Biochemist: The target is the sugar fermentation stimulation protein homolog: MLYRDIVQARFCRRLNRFVAQADLGNGPEPVHVKNTGRCAELLVPGCRAWLQDAGPGTTRKTRYDLIAVEKIRPGREPLLVNLDSAAPNAVAGEWLTAGGLGPLEELRPEYRLGGSRFDFFARRPGGQSVLVEVKGCTLEQDGLARFPDAPTLRGEKHVRELTELRAQGYECAVLFILQMEQMRRFTPNWDTHPSFGTALAKAQAAGVQVLALGCRVQPDQLEVAYTVPVDLTVPGSV

The starting minibinder is: FLNDDEVAYVKLSYSEVKKKNPNADLDDVYKALMARKELKEKGYKMTKEQVAIIFDMMNNMSEDDREDVVEQVTLEQEAKQ

Structural biologist: Every structure and binding outcome here is a prediction, with no experimental measurement behind it.

Biochemist: Can I order the binder swap N60E without worrying about losing binding?

Structural biologist: Yes, predicted binding improves greatly, making this the running best. In binder helix 4, N60 only grazes target R60, while E60 grazes target H32 and R60. An acid near arginine may be favorable, but such light contacts don't explain so large a gain.

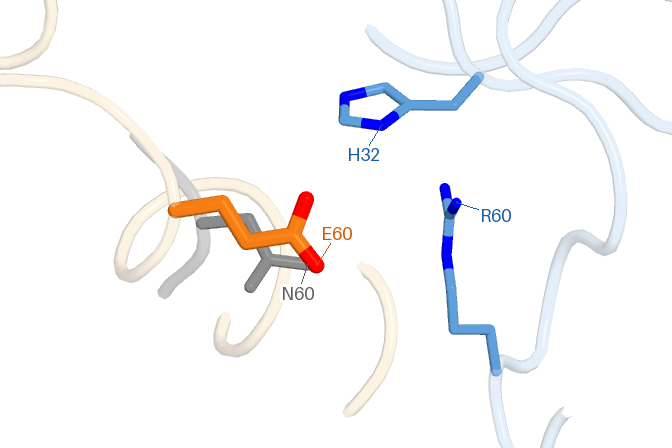
N60E is shown with the old side chain gray, the new one orange, and target H32 and R60 blue. Throughout, dashed lines are the polar contacts of just the one model drawn; only those that persist from model to model count as bonds in the text.

Biochemist: Quick sanity check on adding D65R: gain, loss, or wash?

Structural biologist: A predicted gain, so it carries forward. In binder helix 5, D65 rests against target T36, whereas R65 hydrogen-bonds to it. Binder E60 also gains a salt bridge to target R60, while binder D64 loses one to target R117. The new bonds probably outweigh that loss.

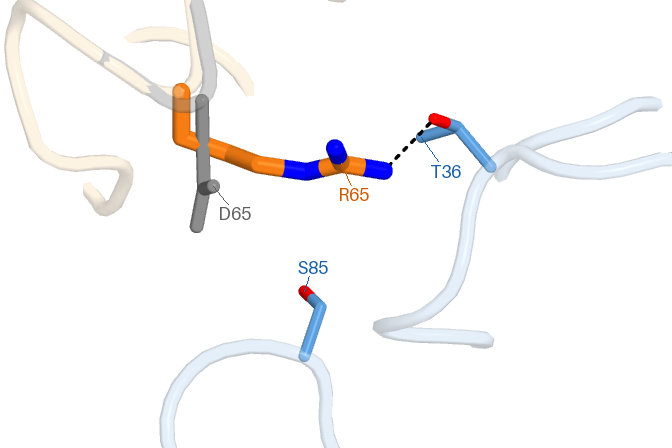
D65R is shown with target T36 and S85.

Biochemist: Does R65P cost us anything in binding?

Structural biologist: Yes, predicted binding falls sharply, so R65 stays. Arginine hydrogen-bonds to target T36, but with proline the binder cannot be placed reliably. Proline lacks that hydrogen-bond donor and may also distort helix 5.

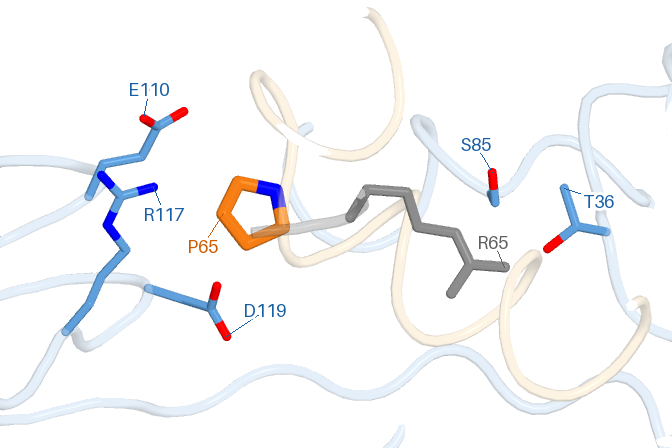
R65P is laid onto the earlier design's pose, with target T36, S85, E110, R117 and D119.

Biochemist: How does L75K change binding?

Structural biologist: It severely erodes predicted binding. Binder L75, in helix 5, only brushes target P151 and L153, yet the lysine variant has no dependable docked position. A charge may suit those nonpolar neighbors poorly, though the contacts alone don't account for the drop.

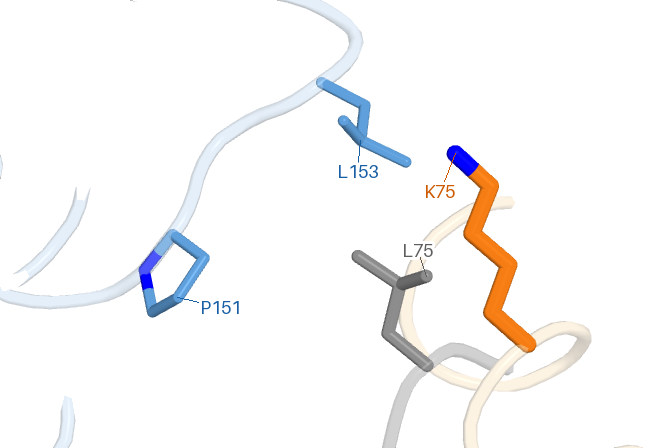
L75K is shown with target P151 and L153.

Biochemist: Can I order F1H and expect to keep binding?

Structural biologist: No, binding is predicted to drop steeply. F1, in the binder's opening loop, lies against target L15, V19 and P30; histidine keeps only L15. Binder D4 also loses target N16, and binder M57 loses target V19 and T62. This hydrophobic patch on the target's strands seems to prefer the larger, less polar ring.

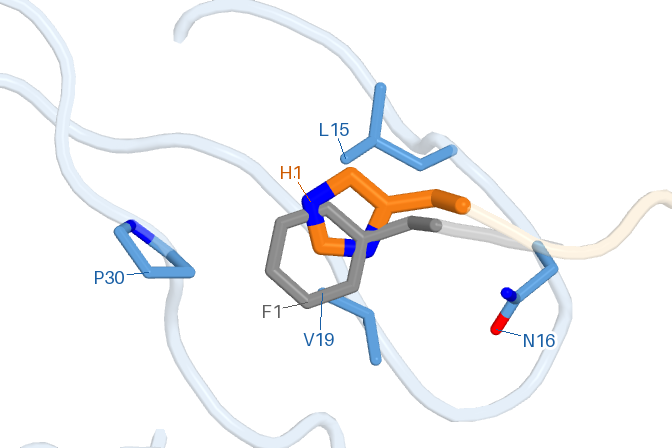
F1H is shown with target L15, N16, V19 and P30.

Biochemist: And L75F: gain, loss, or wash?

Structural biologist: A large predicted loss. Leucine's light touch on target P151 and L153 gives way to no lasting contact. Binder D64 regains its salt bridge to target R117, but binder E60 loses its bridge to target R60. Since lysine and phenylalanine both fare badly, leucine's size and shape may matter beyond its hydrophobicity.

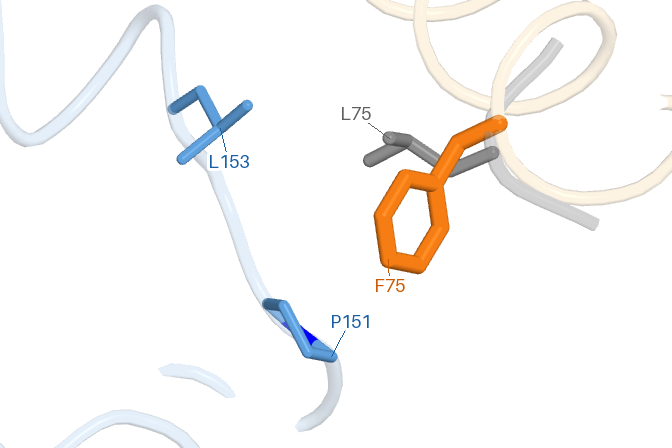
L75F is shown with target P151 and L153.

Biochemist: Is there a binding cost to E76Q?

Structural biologist: Yes, a heavy one in the prediction. Binder E76, in helix 5, forms a salt bridge with target R17, and the glutamine variant finds no convincing binding arrangement. Glutamine is similar in size but neutral, which suggests the charge is what counts.

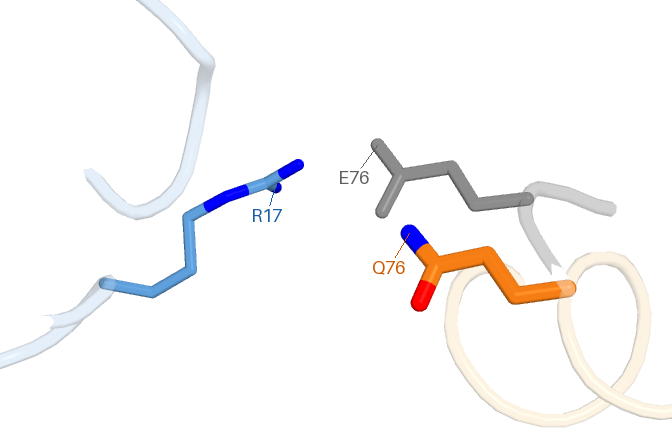
E76Q is shown with target R17.

Biochemist: Briefly, what does M57G do to binding?

Structural biologist: It greatly weakens modelled binding. From binder helix 4, M57 nestles against target F18, V19, H32 and T62; glycine merely skims F18 and H32. Binder D4 also loses target N16, and binder E60 its bridge to target R60. Removing the side chain probably leaves a gap and may loosen the helix.

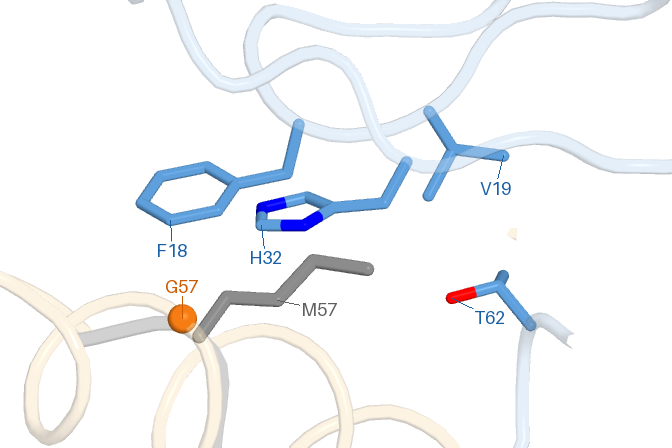
M57G is shown with target F18, V19, H32 and T62.

Biochemist: Could I order V7T without sacrificing binding?

Structural biologist: No, expect a large drop. V7, in binder helix 1, sits against target N16 and F18, and threonine retains only F18. Binder E76 gains a salt bridge to target R38, while binder E60 loses its own to target R60. The shapes are similar, so the hydroxyl may be unwelcome where a methyl fits.

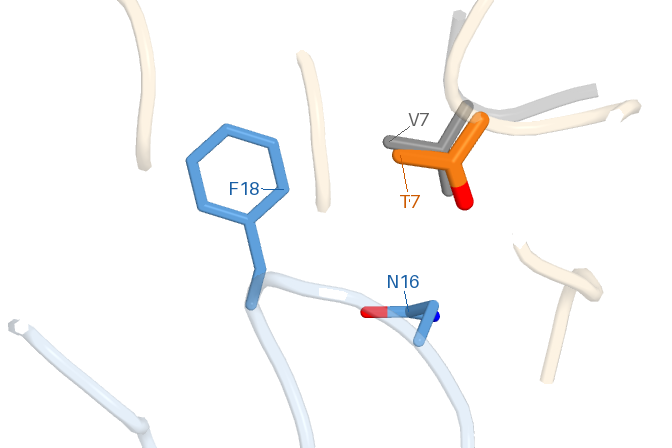
V7T is shown with target N16 and F18.

Biochemist: Quick check on D4Q: gain, loss, or wash?

Structural biologist: A predicted loss. In binder helix 1, both residues hydrogen-bond to the backbone of target R17, but glutamine leans on R17 where aspartate leans on target N16. Binder E63 also loses its packing against target R117. The shorter acid may simply fit this spot better.

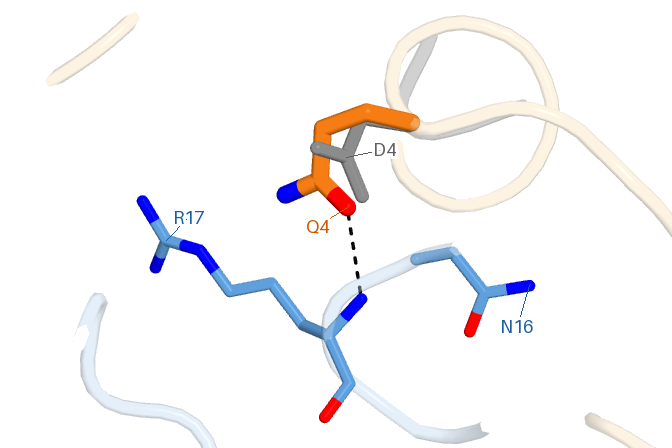
D4Q is shown with target N16 and R17.

Biochemist: Does Q72L cost us any binding?

Structural biologist: Yes, computed binding is far worse. Binder Q72, in helix 5, sits just within reach of target R17, T36 and G37; with leucine, the binder's placement becomes uncertain. These loop residues may need a polar partner, though such faint contacts are thin evidence.

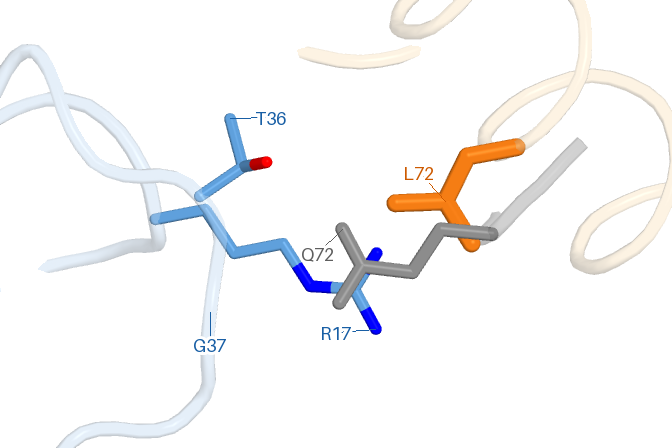
Q72L is shown with target R17, T36 and G37.

Biochemist: Explain briefly how K11V changes binding.

Structural biologist: It strongly boosts predicted binding, and joins N60E and D65R in the running best. In binder helix 1, both lysine and valine contact target F18. Elsewhere, binder D64 recovers its salt bridge to target R117, and binder Q72 hydrogen-bonds to target R17 and settles against target T36. A compact, uncharged neighbor for the aromatic ring may let the whole binder seat better.

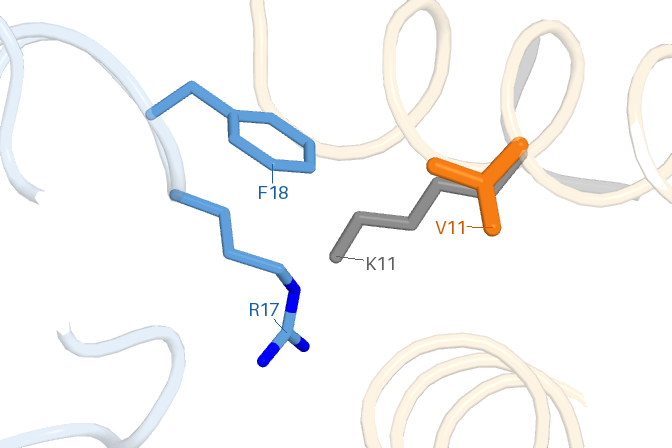
K11V is shown with target R17 and F18.

Biochemist: Can I order M61I on that background without losing binding?

Structural biologist: No, predicted binding drops. M61, in the loop between binder helices 4 and 5, reaches target F18, while isoleucine makes no consistent target contact. Binder Q72 also loses its packing against target T36. Methionine's longer, flexible chain probably supplies the reach.

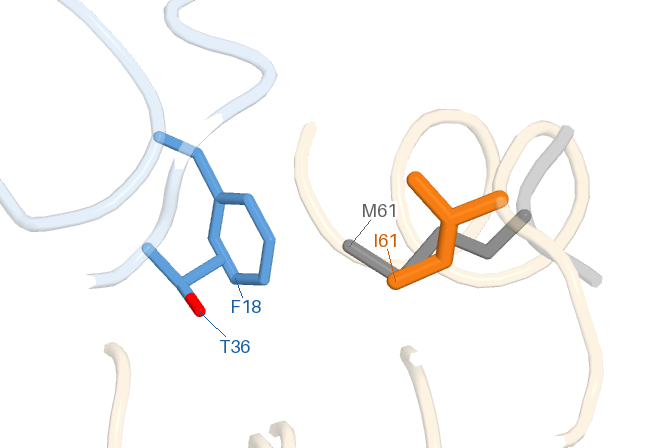
M61I is shown with target F18 and T36.

Biochemist: Is I53V a gain, a loss, or a wash?

Structural biologist: A predicted wash, so the running best keeps I53. Either side chain, in binder helix 4, rests against target K61, which suggests that isoleucine's extra carbon adds little.

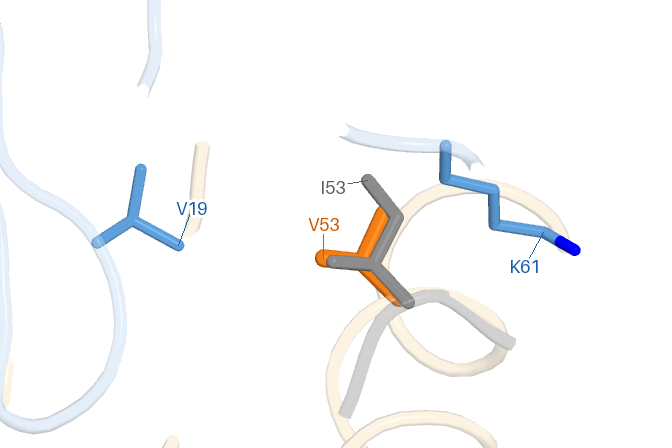
I53V is shown with target V19 and K61.

Biochemist: Do we give up any binding with E71H?

Structural biologist: Yes, modelled binding declines. E71, in binder helix 5, lies against target L153 and R154 and hydrogen-bonds to their backbone. Histidine holds no stable contact, and binder Q72 loses its packing against target T36. A carboxylate is a good acceptor for backbone NH groups, a role histidine apparently cannot fill here.

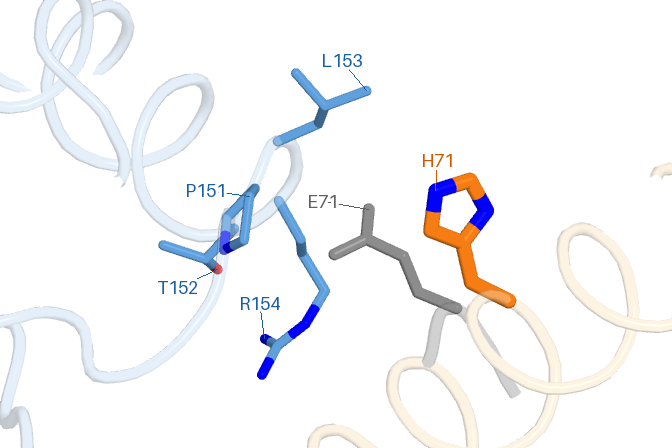
E71H is shown with target P151, T152, L153 and R154.

Biochemist: In short, how does D64G affect binding?

Structural biologist: It leaves predicted binding about as is, and D64 stays. In binder helix 5, the aspartate forms salt bridges with target R117 and R154 but sits near the like charge of target D119. Glycine only grazes target E110, R117 and R154, and binder M61 loses target F18. Relief from repulsion may offset the lost attractions.

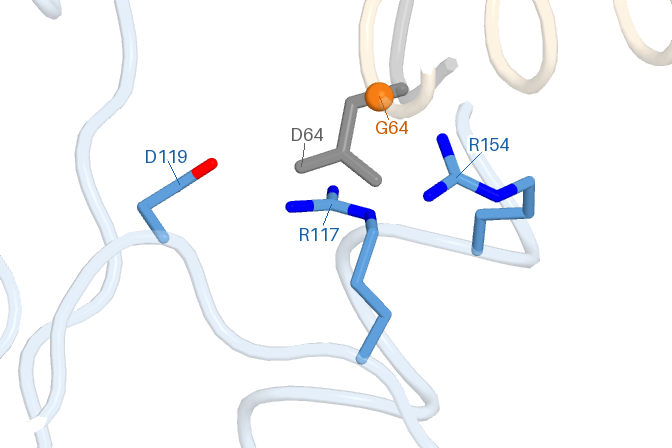
D64G is shown with target R117, D119 and R154.

Biochemist: Can I order E71K without worrying about binding?

Structural biologist: No, predicted binding falls a long way. Glutamate's hold on target L153 and R154 disappears, and lysine finds no steady partner. Binder V7 gains contact with target R17, but binder E67 and Q72 lose their packing against target R154 and T36, respectively. As with histidine, the missing carboxylate probably matters, and repulsion from target R154 may deepen the loss.

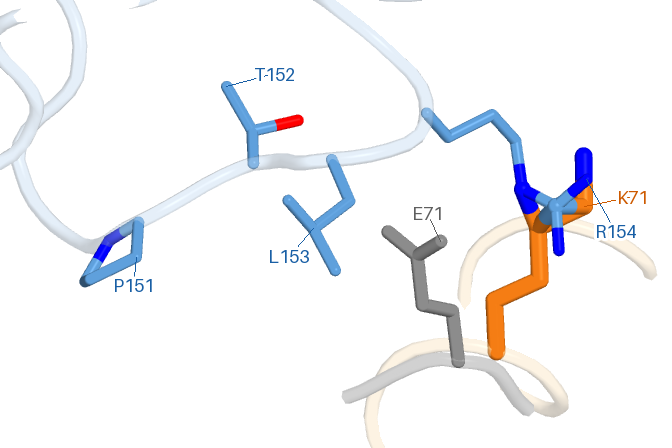
E71K is shown with target P151, T152, L153 and R154.

Biochemist: Which variant ranks best overall?

Structural biologist: The one combining K11V, N60E and D65R. It is predicted to bind far better than the start, with a confidently modelled interface. Its sequence is: FLNDDEVAYVVLSYSEVKKKNPNADLDDVYKALMARKELKEKGYKMTKEQVAIIFDMMNEMSEDRREDVVEQVTLEQEAKQ

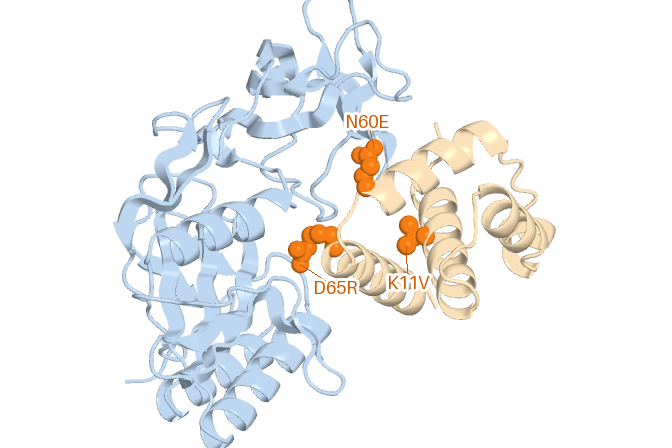
The whole final complex is shown with the target pale blue, the binder pale orange, and the side chains from K11V, N60E and D65R as orange spheres.

Biochemist: What does this target want from a binder?

Structural biologist: The predictions favor a hydrophobic center with acidic partners nearby. Binder V7, V11, I54, M57, M58 and M61 gather around target F18, with compact nonpolar side chains preferred at 7 and 11 and methionine's reach at 57 and 61. Binder F1 covers target L15, V19 and P30.

Among the polar positions, they favor binder E60 facing target R60, binder E76 facing target R17, and binder E71 at the backbone of target L153 and R154. They also favor binder Q72 for hydrogen bonds to target R17 and T36, and arginine at binder 65, although its own bond to T36 is not evident in the final interface. Binder E63, E67 and D68 meet the target's R117 and R154 patch, but no swap tests them, or binder I54 and M58.

In the binder, valine at 53 and glycine at 64 are each tolerated. The predictions argue against added polarity at 1 or 7, glutamine at 4, glycine at 57, isoleucine at 61, proline at 65, leucine at 72, and removing the acid at 71 or 76. They also favor keeping leucine at 75 over lysine or phenylalanine, however light its contact looks.